Engineer: A tryptophan on one of the target's strands hydrogen-bonds to the backbone of a loop in our 64-residue minibinder. The target is ribosome association toxin RatA, from a Deltaproteobacteria bacterium.

Target sequence: MLGTPGAWTPAASAEVLDDPWQIVSTRSRGGVEMSVYVEAQKKPGRPAFRIETSLEASPPAAAATLMEAMLESKEAMAGERRRLIERTDREALVHTYVDLPLMFSDREVAIRVRHTDDLATGTHRIDWVDENEALPPVGDGVLRLATEGYWEFRPSGGRSSATYVTRAEVGGSLPDALSDRLMRTQAVDTVKRLQRLLEERGRTHVAGPPPRALATSEHDNE

Starting binder: MTEEEEEELIDEMAEALSKIASLFSFPPDEPNSDFYKEKIKEVREELKSDPDFSSFLGKPEEKK

Backbone model:
Amino acid sequence: MLGTPGAWTPAASAEVLDDPWQIVSTRSRGGVEMSVYVEAQKKPGRPAFRIETSLEASPPAAAATLMEAMLESKEAMAGERRRLIERTDREALVHTYVDLPLMFSDREVAIRVRHTDDLATGTHRIDWVDENEALPPVGDGVLRLATEGYWEFRPSGGRSSATYVTRAEVGGSLPDALSDRLMRTQAVDTVKRLQRLLEERGRTHVAGPPPRALATSEHDNE
Amino acid sequence: MTEEEEEELIDEMAEALSKIASLFSFPPDEPNSDFYKEKIKEVREELKSDPDFSSFLGKPEEKK
Repeated sequence: MLGTPGAWTPAASAEVLDDPWQIVSTRSRGGVEMSVYVEAQKKPGRPAFRIETSLEASPPAAAATLMEAMLESKEAMAGERRRLIERTDREALVHTYVDLPLMFSDREVAIRVRHTDDLATGTHRIDWVDENEALPPVGDGVLRLATEGYWEFRPSGGRSSATYVTRAEVGGSLPDALSDRLMRTQAVDTVKRLQRLLEERGRTHVAGPPPRALATSEHDNE
Repeated sequence: MTEEEEEELIDEMAEALSKIASLFSFPPDEPNSDFYKEKIKEVREELKSDPDFSSFLGKPEEKK
């Protein structure tokens, strides 16, 4: 059976919308400017969110920092368990399980994370997708989640122009509107967390005076 | 339900929803971080301000 590729823009559709994304907000939150979009086309499942932002780190520094955080992560809160199932130089399979109060079923997910780079453009990409088939059969009263997404970091004057895309099915009886608002909030918070993490780890580049000829790359959206 | 009972329920739900959302954080949330505490506050405000959220209050998920 042919599956649909995870295309962000439907390339094969004869009636493709002019813009597969709709602007939700342009915001400056916690000192981070970002443009937030929601998926415009109606597809099965919940909509993806896309955030465009700038990062004060180069693409390789941003990608390395993100991968370090994924591999070093510990329990975020009581009742959360994380374990690294598989690891290579460029991939990891991470299992996370959360205990939740009686009104919510416990949730778990196995996520494969992959780092790729394009030497011709200097672009770095971290993508993920759930891989729950790698887990033993699900336990009673536990929901398994579906998710996919990516970060893409593109060179911009020694720093990065960055795109974050995320889609998730949180499961259970959460109303669709609640799920969508929760995921939008989480996407914004994730972008803020990466910027702060880059600063905390000393990975940011202080912009020097612009060169006489150019302060930006030819692909910068400035 | 009393106003005090409703506020406690909202707090519990905001924390649970924040835990669910943390499964999709890239990079991951960190224990006891200011970001995680702010996420809980933000979710709490969404629960209090949205009629769709309020209709969900007090309804346990049914797994089976």

Analyst: Every structure and binding effect here is computed, not measured. Replaced residues are the binder's, and their partners are the target's.

Engineer: Is F26L+E30S+P60L favourable? In the loops, Phe26 touches Met70, Ile111 and Trp128 and makes that backbone bond to Trp151. Glu30 grazes Arg193, and Pro60 grazes Met103.

Analyst: Unfavourable, by prediction. Leu26 moves to Leu66, Thr190, Arg193 and Leu194, apparently displacing binder Pro27. Ser30 makes no lasting contact, and Leu60 meets Met103. No single replacement can be blamed.

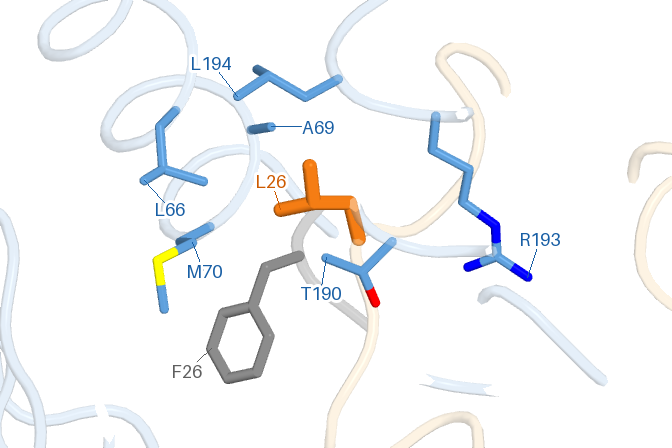
F26L near target Leu66, Thr190 and Leu194, with the old side chain gray, the new orange and target residues blue. Here and below, any dashes link polar atoms that lie close in one sampled model; the description keeps to bonds found in a majority of the models.

Engineer: Which way does binding move with F26L+K39M+E46L? Phe26 sits as before; on helix 2, Lys39 hydrogen-bonds to Gln186 and Glu46 pairs with Arg181.

Analyst: Upward in the prediction, making this the baseline. The pose shifts: Leu26 meets Leu66, Ala69, Thr190 and Leu194, Met39 covers Leu182 and Thr185, and Leu46 contacts Ala177, Leu178 and Arg181. Nonpolar side chains plausibly suit this leucine-bearing helix, though credit is shared.

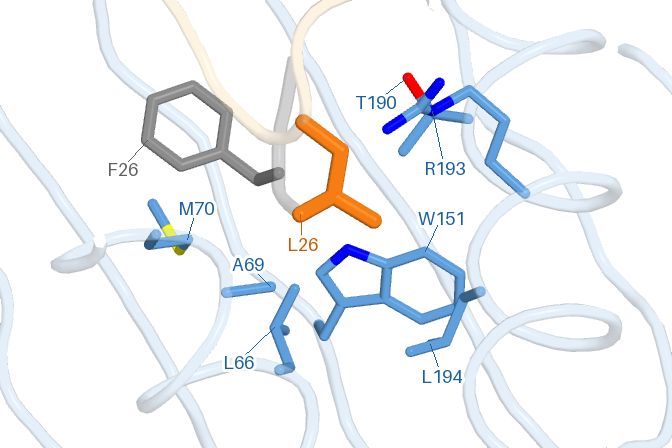
F26L with target Leu66, Ala69, Thr190 and Leu194.

Engineer: Is F53V a gain, a loss or neutral? Phe53, on helix 3, touches Pro175 and Leu178.

Analyst: A predicted gain, carried forward. Val53 keeps Pro175 while binder Phe56 picks up Leu178, so the smaller residue may let its neighbour settle.

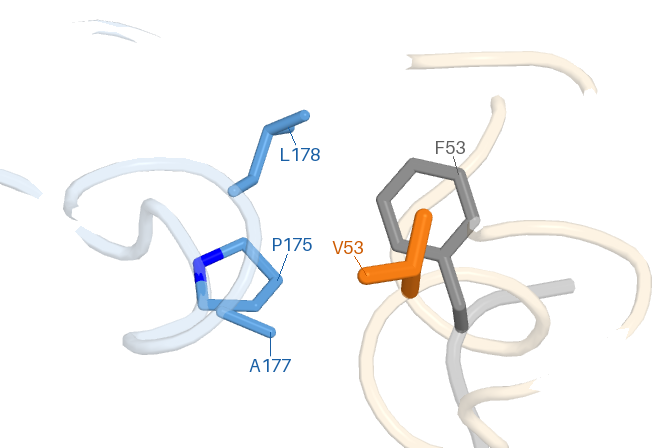
F53V beside target Pro175 and Leu178.

Engineer: Does L23Y+L46F+F56Y help? Leu23, on helix 1, lies against Thr96, Val98, Val109 and Leu145. Leu46 covers Leu178, and Phe56 spans Phe104 and Ser173 through Pro175, plus Leu178.

Analyst: It is predicted to be strongly unfavourable. Phe46 and Tyr56 keep most partners, but Tyr23 swings toward Met77 and Glu80, retaining only Val98. Tyrosine may be too bulky for that recess, though it isn't tested alone.

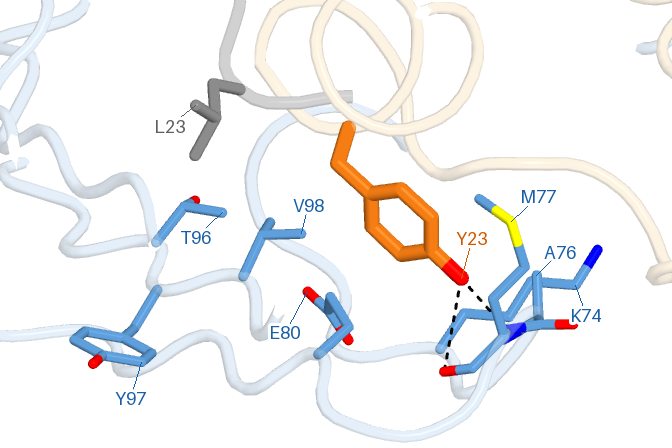
L23Y with target Met77, Glu80, Thr96 and Val98.

Engineer: Does E15D+S22D+F35I shift binding? On helix 1, Glu15 touches Pro101 and Ser22's backbone bonds to Arg82. On helix 2, Phe35 contacts Thr185, Gln186 and Asp189.

Analyst: No shift is predicted. Asp15 only grazes Pro101, and Ile35 keeps those partners. Asp22 pairs with Arg193 but approaches negative Glu80, so the effects may cancel.

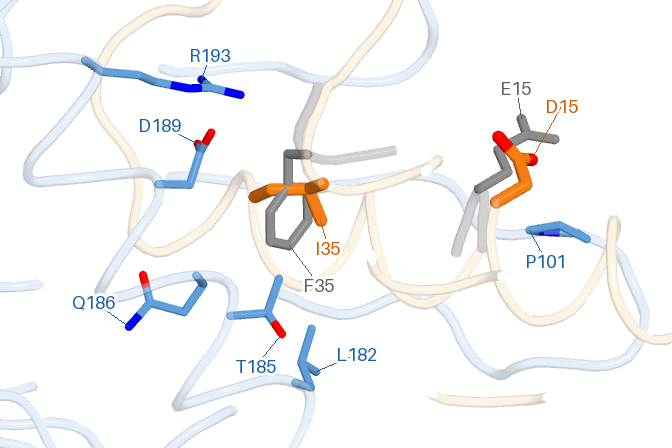
F35I and E15D with target Pro101, Thr185, Gln186 and Asp189.

Engineer: How would you label E15I, again at the Pro101 contact?

Analyst: Neutral, as modelled. Ile15 has no lasting partner, suggesting that contact matters little.

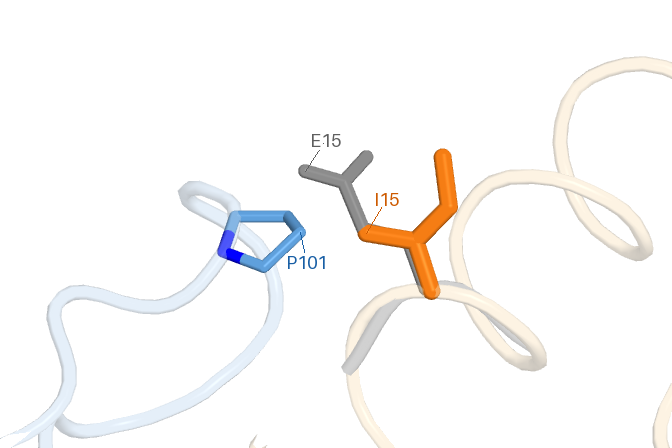
E15I near target Pro101.

Engineer: Is D29I favourable? Loop residue Asp29 forms a salt bridge with Arg196.

Analyst: Favourable in the model, and it joins the baseline. Ile29 rests against Met77 and Arg193, while binder Leu26 reaches Trp128 and regains the backbone bond to Trp151. Nonpolar contact and a reseated loop seem to outweigh the salt bridge.

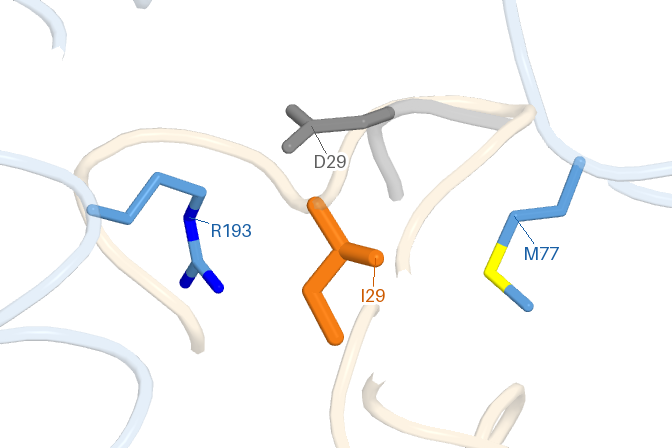
D29I with target Met77 and Arg193.

Engineer: Which direction for P28I? Pro28 touches Ala69, Met70, Ser73 and Arg82, and its backbone bonds to Arg193.

Analyst: Predicted binding goes down. Ile28 makes only glancing contacts, and binder Leu26 leaves Trp128. Proline's rigid ring probably holds the loop in shape.

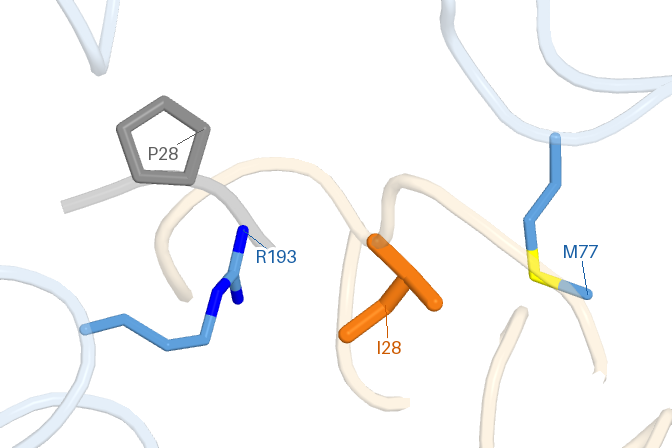
P28I near target Met77 and Arg193.

Engineer: What label does F24I get? Phe24 ends helix 1 against Leu145, Thr147, Ala168, Met183 and Gln186.

Analyst: Neutral, by prediction. Ile24 keeps all but Leu145, so an aromatic ring seems dispensable.

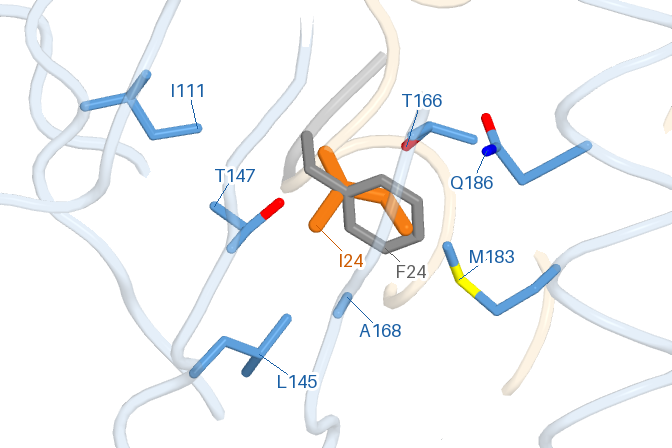
F24I with target Leu145, Thr147, Ala168 and Met183.

Engineer: Is E38Q+E45D+F56A favourable? On helix 2, Glu38 touches Thr185 and Glu45 pairs with Arg181. Phe56 covers Met103, Phe104, Ser173, Leu174, Pro175 and Leu178.

Analyst: The model finds it unfavourable. Gln38 keeps Thr185, Asp45 loses the salt bridge, and Ala56 retains only Pro175. Uncovering that hydrophobic patch is a likely cost, though not an isolated one.

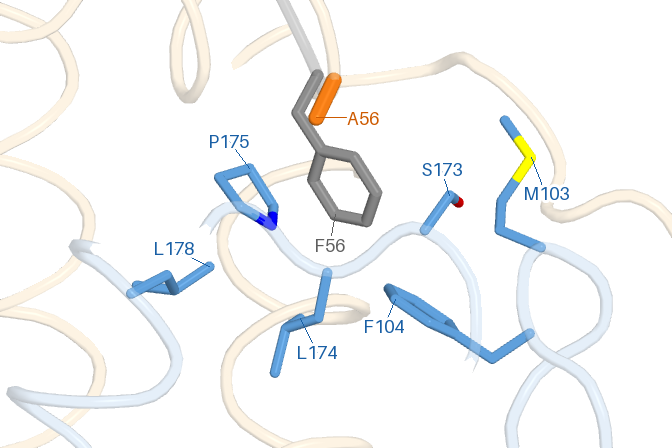
F56A with target Phe104, Leu174, Pro175 and Leu178.

Engineer: Where does P28I+N32A+D52E take binding? Pro28 sits against Ala69, Met70, Ser73 and Arg82. Loop residue Asn32 has no lasting partner, and Asp52, on helix 3, grazes Pro175.

Analyst: Downward, in the prediction. Ile28 keeps only Met70 and Arg82, Ala32 skims Asp189, Arg193 and Arg196, and Glu52 still grazes Pro175. Given its effect alone, P28I is the likely cause.

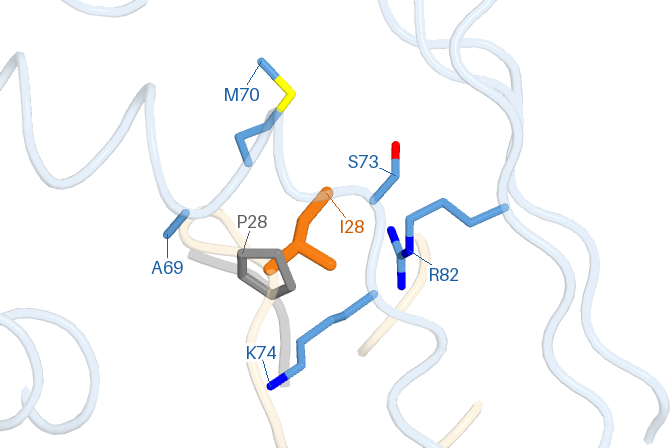
P28I with target Ala69, Met70, Ser73 and Arg82.

Engineer: And D52E alone, at that faint Pro175 contact: gain, loss or neutral?

Analyst: Computed as neutral. The longer acid still only brushes Pro175, which further implicates P28I in the previous variant.

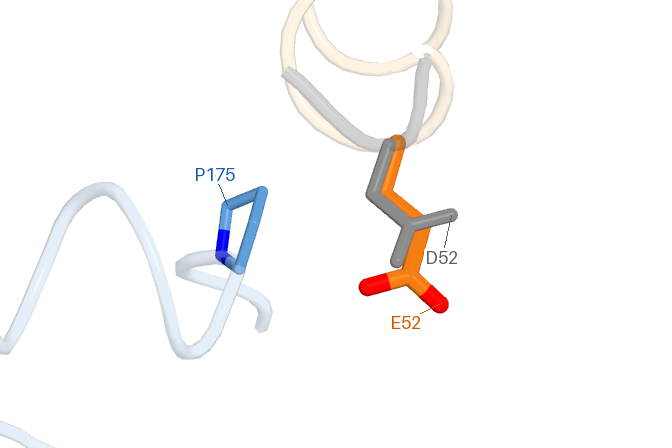
D52E near target Pro175.

Engineer: Does E38K favour binding? Glu38 touches Thr185.

Analyst: It looks neutral in the model. Lys38 pairs with Asp189, but binder Asp34 also approaches that acid, perhaps offsetting the benefit.

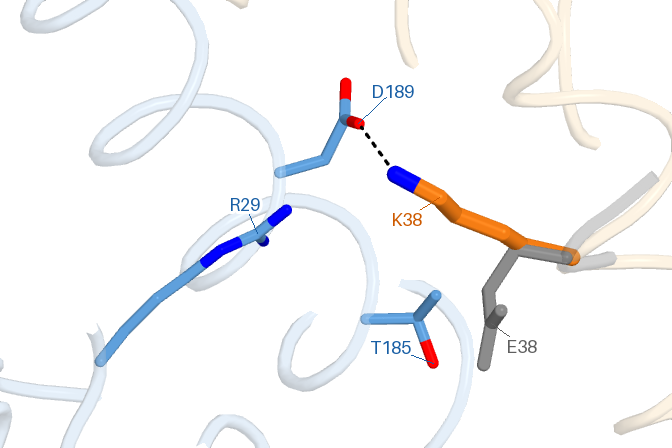
E38K with target Thr185 and Asp189.

Engineer: Which way for L9I+E30D+L57P? Leu9, on helix 1, grazes Met103. In the loops, Glu30 is near like-charged Glu200 and Leu57 has no regular partner.

Analyst: Predicted binding deteriorates. Ile9 still grazes Met103, Pro57 meets it, and Asp30 makes no lasting contact. Binder Leu26 loses Trp128 and Trp151, but the local contacts don't explain why.

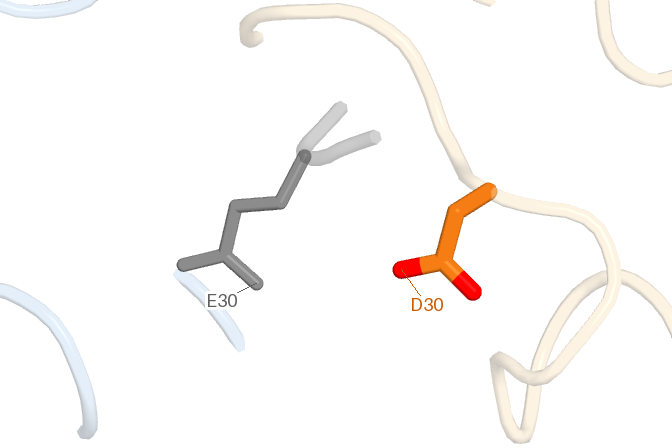
E30D, with no target residue close enough to draw.

Engineer: How do you label M39S? Met39 covers Leu182 and Thr185.

Analyst: A predicted loss. Ser39 holds neither, presumably being too short and polar to cover the leucine.

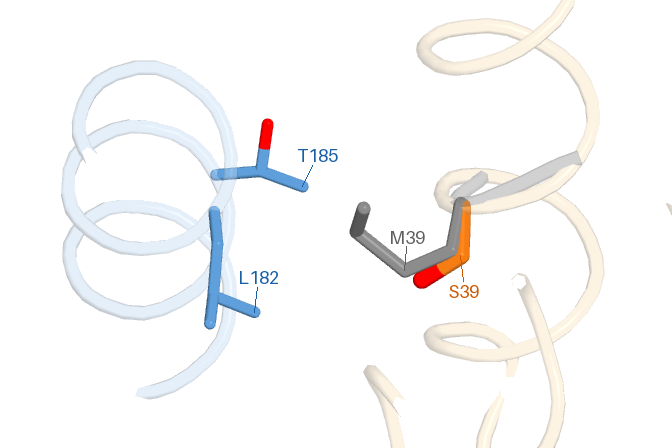
M39S with target Leu182 and Thr185.

Engineer: Is K64S favourable or unfavourable? Terminal Lys64 forms a salt bridge with Asp106.

Analyst: Neither, by prediction. Ser64 lets go, suggesting that an ion pair at the chain's end adds little.

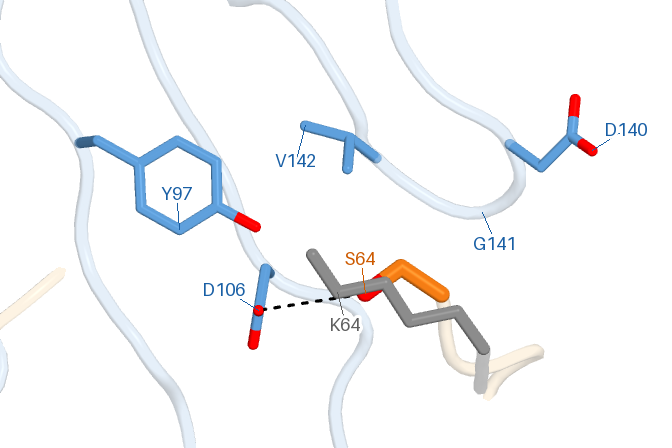
K64S near target Asp106.

Engineer: What direction for A21S+L26F+F56V? Ala21, on helix 1, touches Gln186. Leu26 contacts Met70, Val113 and Trp128 and bonds to Trp151, while Phe56 covers the patch around Phe104 and Leu174.

Analyst: Sharply downward, as computed. Ser21 keeps Gln186 and Phe26 recovers its starting contacts, but Val56 holds only Pro175. That echoes Ala56 and suggests the patch needs bulk, although neither replacement is isolated.

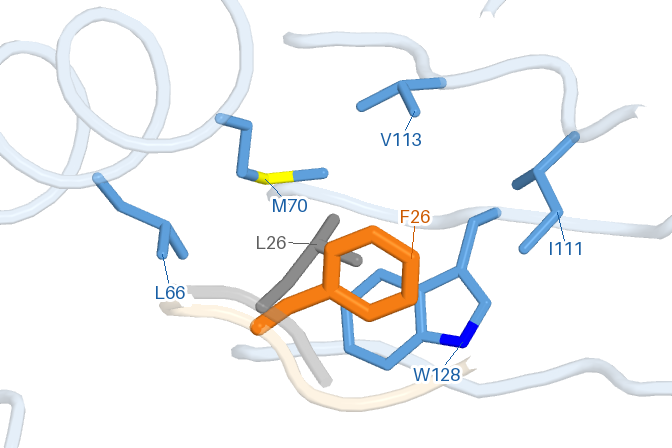
L26F with target Met70, Ile111 and Trp128.

Engineer: Is F24M a gain, a loss or neutral? Phe24 contacts Leu145, Thr147, Ala168, Met183 and Gln186.

Analyst: Predicted neutral. Met24 gives up Leu145 and Thr147 but keeps the rest, so this position seems to accept various sizeable nonpolar residues.

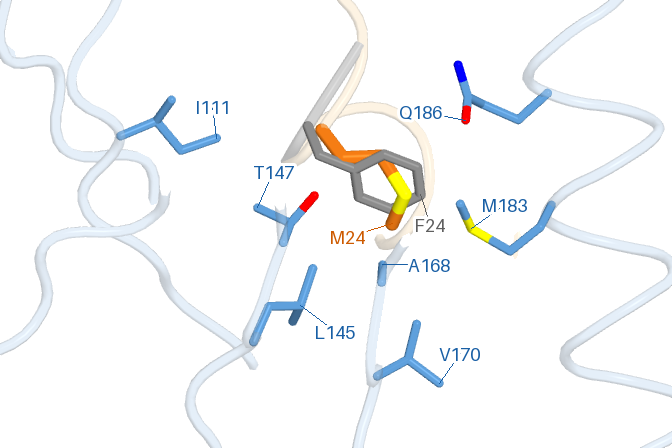
F24M with target Ala168, Met183 and Gln186.

Engineer: Which design comes out best?

Analyst: The one carrying F26L+D29I+K39M+E46L+F53V. It is predicted to bind far better than the start, with a confidently modelled interface.

Final binder: MTEEEEEELIDEMAEALSKIASLFSLPPIEPNSDFYKEMIKEVRELLKSDPDVSSFLGKPEEKK

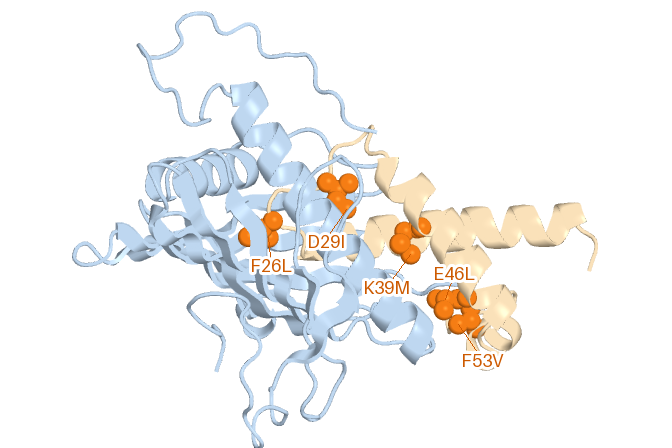
The final complex, with the target pale blue, the binder pale orange and side chains that differ from the start as orange spheres.

Engineer: So what does this target want?

Analyst: The predictions favour broad nonpolar coverage and a well-seated loop. In that loop, they favour binder Pro28 against target Ala69 and Met70, and Ile29 against Met77 and Arg193. Binder Leu26 sits by Trp128 with its backbone bonded to Trp151, though leucine's own benefit is never isolated.

Along the target helix bearing Leu178 and Leu182, they favour binder Met39 and, less certainly, Leu46. A small Val53 beside a large Phe56 suits the patch around target Pro175. On the target's strands, binder Leu23 appears to fit, and position 24 accepts phenylalanine, isoleucine or methionine.

They argue against isoleucine at binder position 28 and serine at 39 and, from combined variants only, against tyrosine at 23 or small residues at 56. The replacements at charged positions 15, 38, 52 and 64 make little predicted difference on their own.